Side-chain swaps in a minibinder against a Rhodobacterales thioesterase domain-containing protein

The surface this binder covers is a stretch of β-strands and an adjoining loop on a thioesterase domain-containing protein from Rhodobacterales. It presents a tryptophan and several aliphatic side chains among polar and charged ones. The binder is a 72-residue minibinder that meets it with strands and loops of its own. All structures and outcomes here are computed rather than measured, so read every effect on binding as a prediction.

Target sequence: MKDTAPTPPDDSWHPVEDGGFIHHVGPIWYRETEGHPQRIGFRAADHHRNLNGVVQGGMLMTLADRGLGRIARRCHGGNPVATVNFSYDFLGAARIGRFVEVRPRIVRETGSLIWMVGEILADGELIGRAHGIWKKLKRKPET

Starting binder: SKKILIITIELEDGSKLVYFYFVDEDGNVTKIDVIVLDPDGNIVKSNSQDYAPGVLTLDDLDPDDFEVVEVD

In silico complex, binder last:
Amino acid sequence: MKDTAPTPPDDSWHPVEDGGFIHHVGPIWYRETEGHPQRIGFRAADHHRNLNGVVQGGMLMTLADRGLGRIARRCHGGNPVATVNFSYDFLGAARIGRFVEVRPRIVRETGSLIWMVGEILADGELIGRAHGIWKKLKRKPET
Amino acid sequence: SKKILIITIELEDGSKLVYFYFVDEDGNVTKIDVIVLDPDGNIVKSNSQDYAPGVLTLDDLDPDDFEVVEVD
């Protein structure tokens, strides 16, 4: 059976298994990058369109928040984190058919906070920048 | 007393993110200002966000990592 989901650029990208909101706006893919944090991305498709025929700005922000947040959570050993500050600069449009990805970077980490930046690219062209702060959440021990 | 905690993050291109955390007498972060400087030191962007009590506190900030300014 032919897969109806848009494909990533190559087989170095793997599906992100996620329910809820991401299931409705996806599919989303991840790629391990040697010496760099994991990237995520999606193939711009018709269901991502805004009224001008390009990827909805909210989808670009969603990808950026998720891509940076995934790395922040990994910095906290997979434990919960909360976004406490997030900013996204729209530098260009993403046309349907292009592959949009996030390049996250950790720029500072303390005992309680993680500062992240990220570049958003469509087929290698810079279309956005994000920065934000995630708070490390402490779970109370059950025992 | 009130405090302002300042942390500067230098990016690879020489630009900077300067964060100002405003902390009230009870230890709550009430506001964060962010200033983006280009490599020449010009302000190219600034934002401010208010926070409700308890969202961020002085204990979250690890003051040893910040430049601390006391205010009255």

Each variant is made from the incumbent, the best design so far, and every swap is in the binder.

1. D33E and D60E each lengthen an acidic side chain. D33, on strand 3, has no steady partner, while loop residue D60 makes a backbone hydrogen bond with target S112 and a salt bridge with K135. The variant is predicted to bind about as well as the start, which remains the incumbent. E60 keeps those interactions and E33 still has no partner, so the extra length appears to matter little.

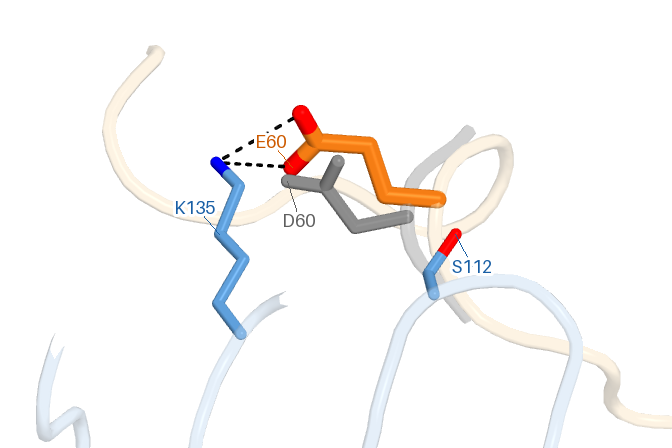
D60E beside target S112 and K135, with the old side chain gray, the new one orange and target residues blue. The close-ups each come from a single predicted structure, whose polar contacts are dashed; only those that persist from model to model count as bonds in the text.

2. Y19M comes with D60Q. Y19, on strand 2, lies against target W115 and I133, and D60 pairs with target K135. In the model, these swaps probably impair recognition, and they are dropped. The variant cannot be placed reliably on the target, so its contacts are unknown. Losing the ring, the charge or both could be responsible.

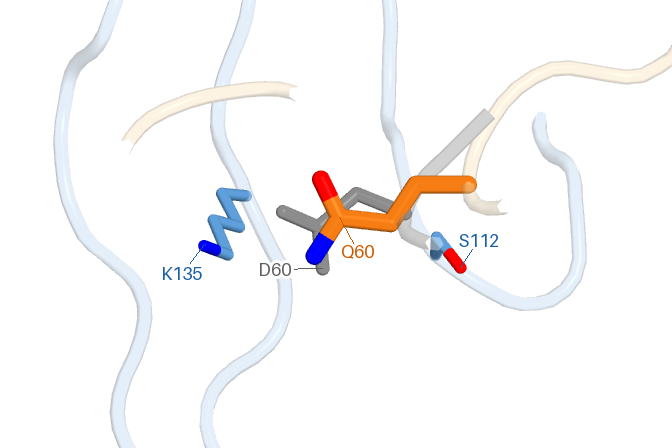
D60Q with target S112 and K135.

3. I9F is paired with L58E. I9, on strand 1, rests against target V107, R108 and W115, whereas loop residue L58 makes no lasting contact. This variant is predicted to bind better and becomes the incumbent. F9 has the same neighbours, E58 stays off the target, and binder E12 gains a salt bridge to target R103. The larger ring plausibly fills its site more fully, though the swaps are not tested separately.

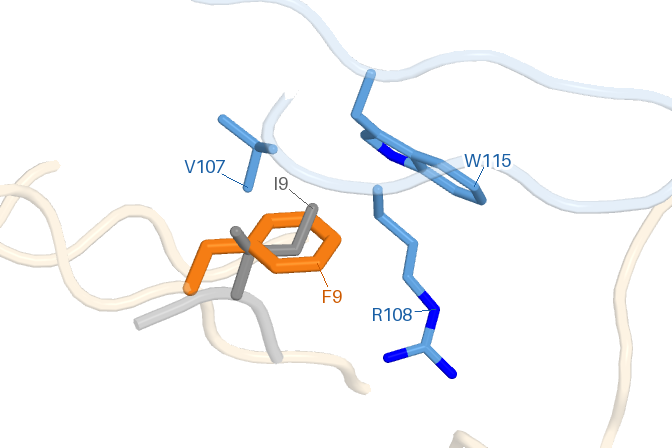
I9F with target V107, R108 and W115.

4. Y19F and V36Y alter neighbouring strands. In this incumbent Y19 contacts target W115 and I133 and hydrogen-bonds to H131, which binder V36, on strand 3, only grazes. Introducing the pair lowers predicted affinity, and neither is kept. No dependable bound structure emerges. The missing hydroxyl or crowding by the new tyrosine might explain the loss.

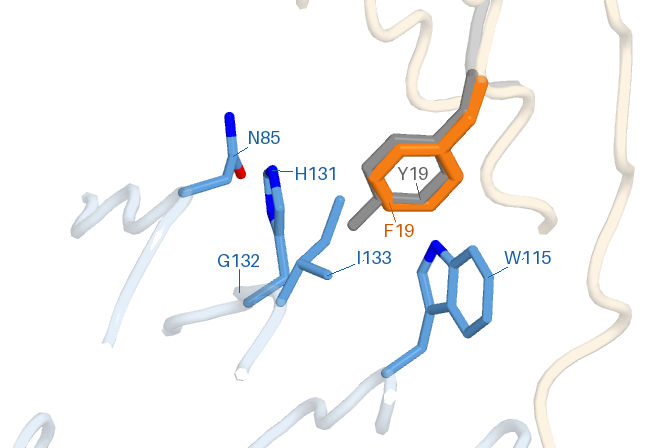
Y19F with target N85, W115, H131, G132 and I133.

5. Y19I alone puts a branched aliphatic side chain where the tyrosine meets target W115, I133 and H131. Modelled engagement is greatly reduced, and the incumbent stands. The binder's placement is again uncertain, but hydrophobicity by itself seems insufficient at this position.

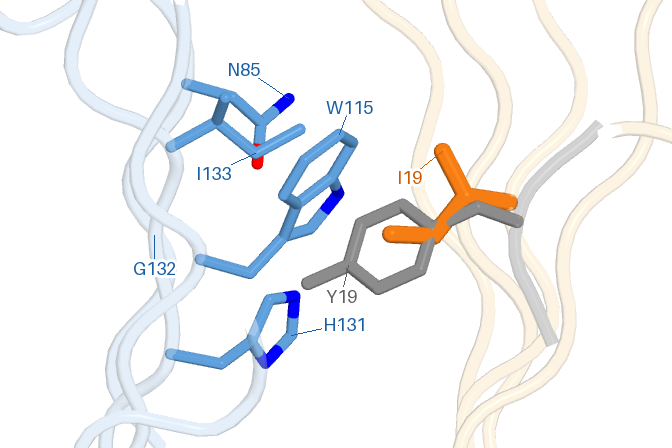
Y19I with target N85, W115, H131, G132 and I133.

6. F9M replaces the ring against target V107, R108 and W115, while L17Y changes a strand 2 residue touching target H131. Together they are predicted to destabilize the complex and are set aside. M9 keeps the same neighbours and Y17 also reaches target V117, but binder E12 loses its salt bridge to target R103, and binder Y51 its hydrogen bond to target N85. Those losses, or the greater flexibility of methionine, may outweigh the added packing.

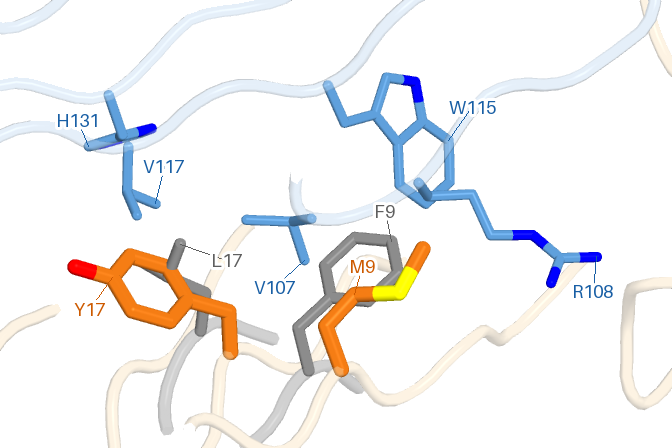
F9M and L17Y with target V107, R108, W115, V117 and H131.

7. K45S is combined with D60E. K45, on strand 4, hydrogen-bonds to target S87 and forms a salt bridge with D89, and binder D60 pairs with target K135. The variant is predicted to be a much stronger binder and becomes the incumbent. S45 hydrogen-bonds to target D89. E60 retains the salt bridge, lies against target S112 and L113, and makes a backbone hydrogen bond with T110. A compact serine may let the strands settle together, or glutamate may reach the target loop better; this comparison alone cannot decide.

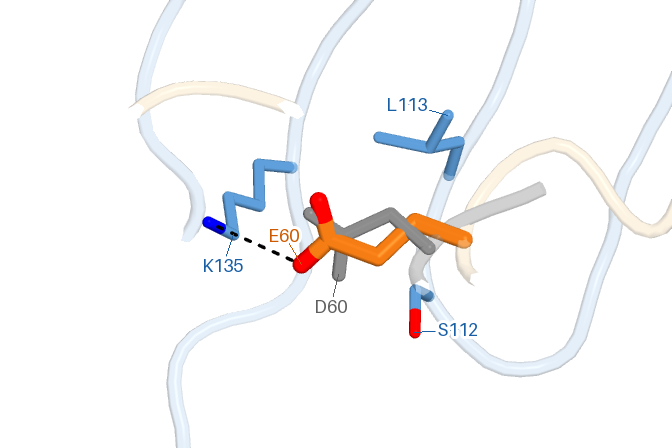
D60E with target S112, L113 and K135.

8. E12D and L61F both fall in loops. E12 bridges target R103 and R105, close to the like-charged E119, and binder L61 leans on target W115. The model suggests poorer recognition, so the incumbent stays. D12 pairs with R105 but no longer R103. F61 adds contact with target L113, while neighbouring binder D62 lets go of target R108 and T110. Either the shorter acid or a loop disturbed by the ring could account for the result.

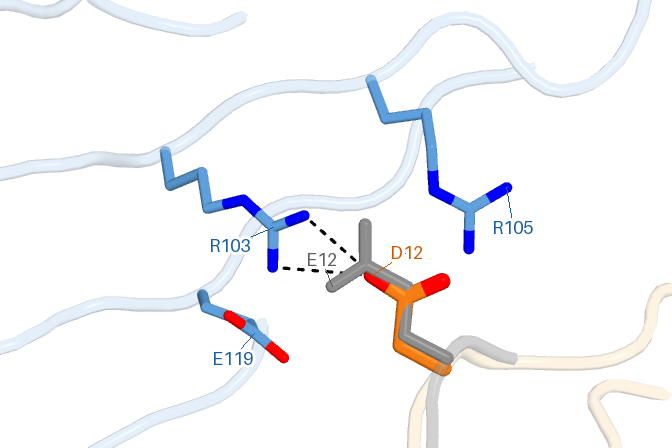
E12D with target R103, R105 and E119.

9. E60Y puts an aromatic residue in place of the acid that sits along target T110, S112 and L113 and pairs with K135. Here predicted binding is far worse, and the swap is discarded. Y60 still touches S112 and K135 but cannot form a salt bridge, and the backbone bond with T110 disappears. Packing seems a poor substitute for charge beside this lysine.

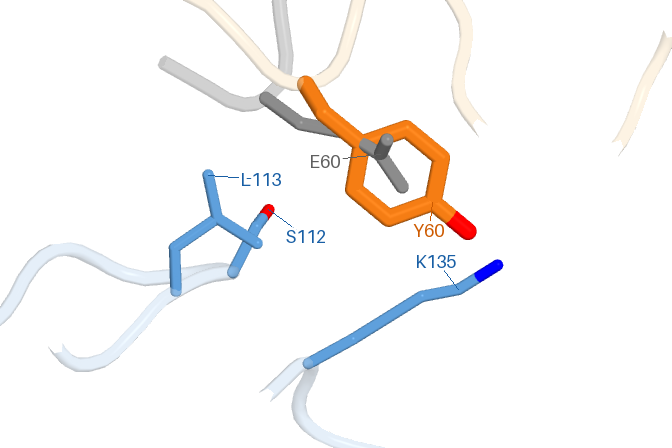
E60Y with target S112, L113 and K135.

10. L56E places a charge on a loop residue that rests against target L113. Introducing it lowers computed affinity, so leucine stays. E56 contacts target V84 and forms a salt bridge with K135, but binder Y21 loses its hydrogen bond to target W115 and its contact with I133. With binder E60 already serving K135, another acid may not repay the lost hydrophobic contact.

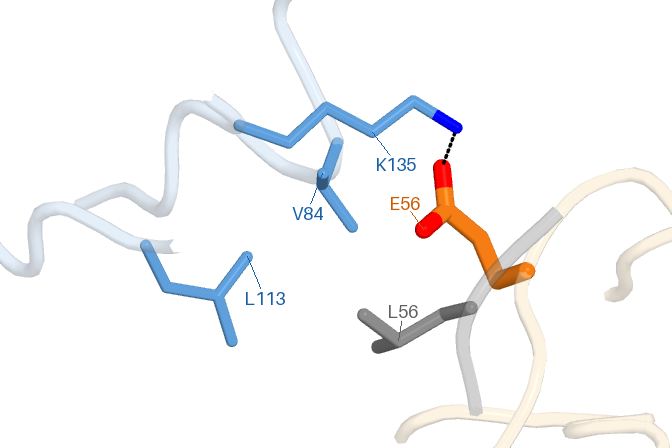
L56E with target V84, L113 and K135.

11. Q49V accompanies G54D. Q49, on strand 4, just brushes target V84 and N85, and loop residue G54 lightly touches target K135. Predicted engagement falls relative to the incumbent, and neither swap is carried forward. V49 skims N85, and D54 has no steady partner. These marginal contacts do not explain the loss, although the loop may need glycine's backbone freedom.

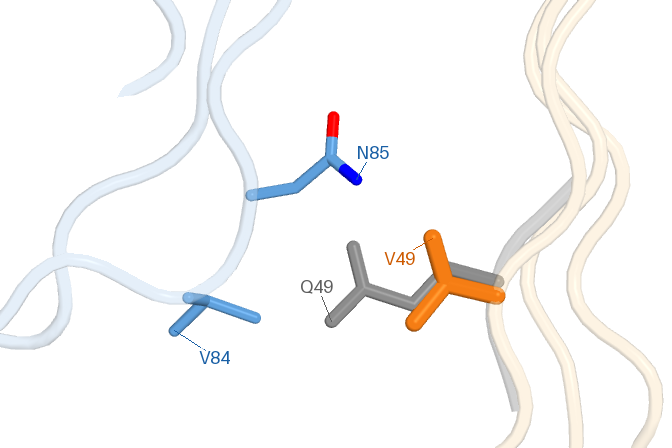
Q49V with target V84 and N85.

12. Y19F, now alone, removes only the hydroxyl from the ring lying on target W115 and I133. The modelled complex is strongly destabilized, and tyrosine is retained. F19 touches W115 and H131 instead of I133, and binder Y21 loses its hydrogen bond to W115. The hydroxyl may help position the ring. It has no steady hydrogen bond to the target in this incumbent, however, so the contacts do not fully explain so large a loss.

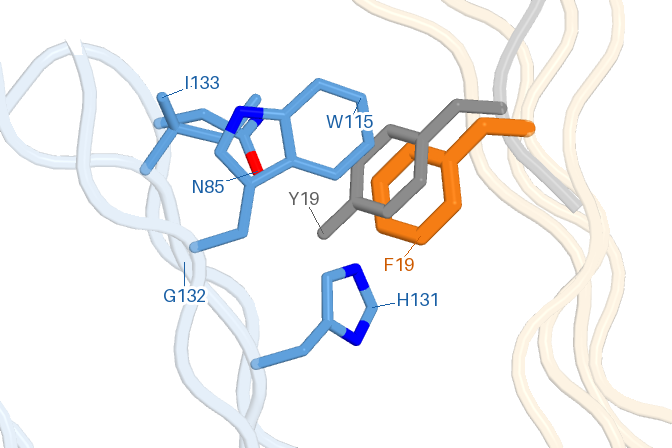
Y19F alongside target N85, W115, H131, G132 and I133.

13. E60D restores the shorter acid where glutamate meets target T110, S112, L113 and K135. Predicted binding is about the same, and the incumbent keeps E60. D60 preserves the salt bridge and hydrogen-bonds with T110 and S112. Charge thus seems to matter more than length, which points to K45S as the main source of the gain in variant 7.

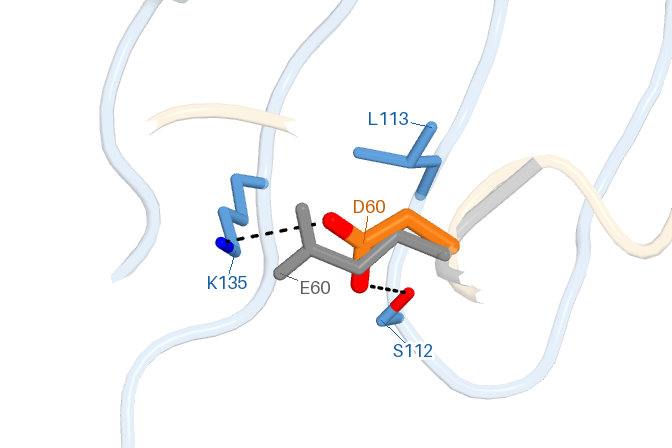
E60D with target S112, L113 and K135.

14. Y21F removes the hydroxyl from a strand 2 tyrosine that hydrogen-bonds to target W115 and lies against W115 and I133. According to the model it probably enhances recognition, and this variant becomes the incumbent. F21 keeps the packing without the hydrogen bond. Perhaps that bond does not repay the cost of taking a hydroxyl out of water into a hydrophobic site.

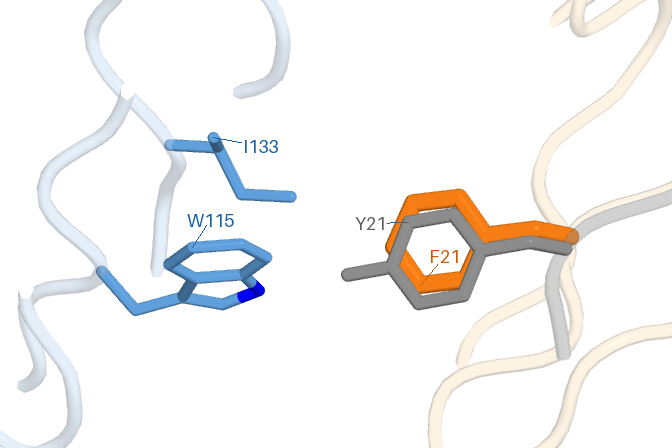
Y21F with target W115 and I133.

15. N47Q is joined by E60Y. N47, on strand 4, hydrogen-bonds to target S87, and E60 touches target S112 and pairs with K135. This combination is expected to bind worse and is not kept. Q47 touches S87 without a hydrogen bond, and Y60 lies against target S112, L113 and K135 without a salt bridge. The lost charge is a likely contributor given variant 9, while the effect of N47Q remains unresolved.

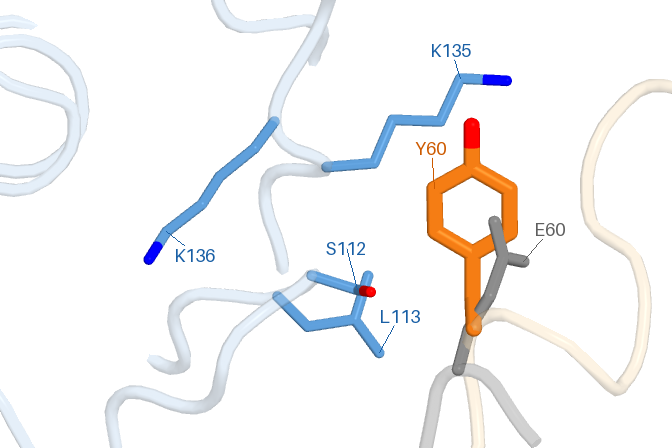
E60Y with target S112, L113, K135 and K136.

16. D13G and Y19M change a loop acid paired with target R129 and the tyrosine on target W115 and I133. Introducing them sharply lowers predicted affinity, and the incumbent holds. G13 makes no steady contact, M19 keeps W115 but loses I133, and binder L61 and D62 lose their backbone hydrogen bonds with target R108. Either swap may contribute, though the result fits every other replacement of Y19.

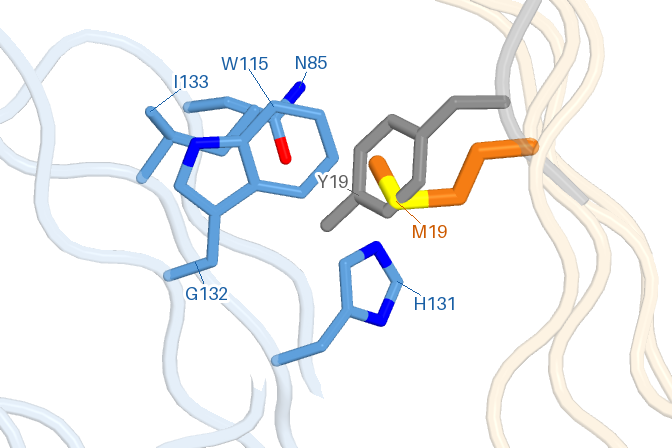
Y19M with target N85, W115, H131, G132 and I133.

The best design overall is variant 14, which carries I9F, Y21F, K45S, L58E and D60E. It is predicted to bind far better than the start, and its interface is modelled with confidence.

Final binder: SKKILIITFELEDGSKLVYFFFVDEDGNVTKIDVIVLDPDGNIVSSNSQDYAPGVLTEDELDPDDFEVVEVD

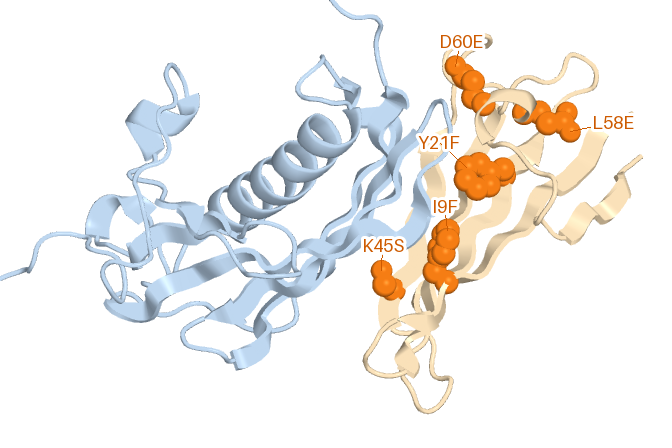
The whole final complex, with the target pale blue, the binder pale orange and side chains that differ from the start as orange spheres.

The predictions favor an aromatic cluster around target W115, with binder F9 extending to target V107 and R108, and binder Y19 and F21 covering target I133. Hydroxyls need judging individually: position 19 prefers tyrosine to everything tried, whereas position 21 does better with phenylalanine. The case for F9 is less direct, because it rests on paired swaps.

Around that cluster, the models favor an acid of either length at binder position 60, facing target K135, and a small polar residue at 45, facing target D89. The best design also keeps E12 against target R103 and R105, D13 against target R129, N47 hydrogen-bonded to target S87, and a hydrophobic L56 on target L113. The predictions argue most clearly against replacing Y19, trading the acid at 60 for tyrosine, or putting glutamate at 56, even though it gains a salt bridge.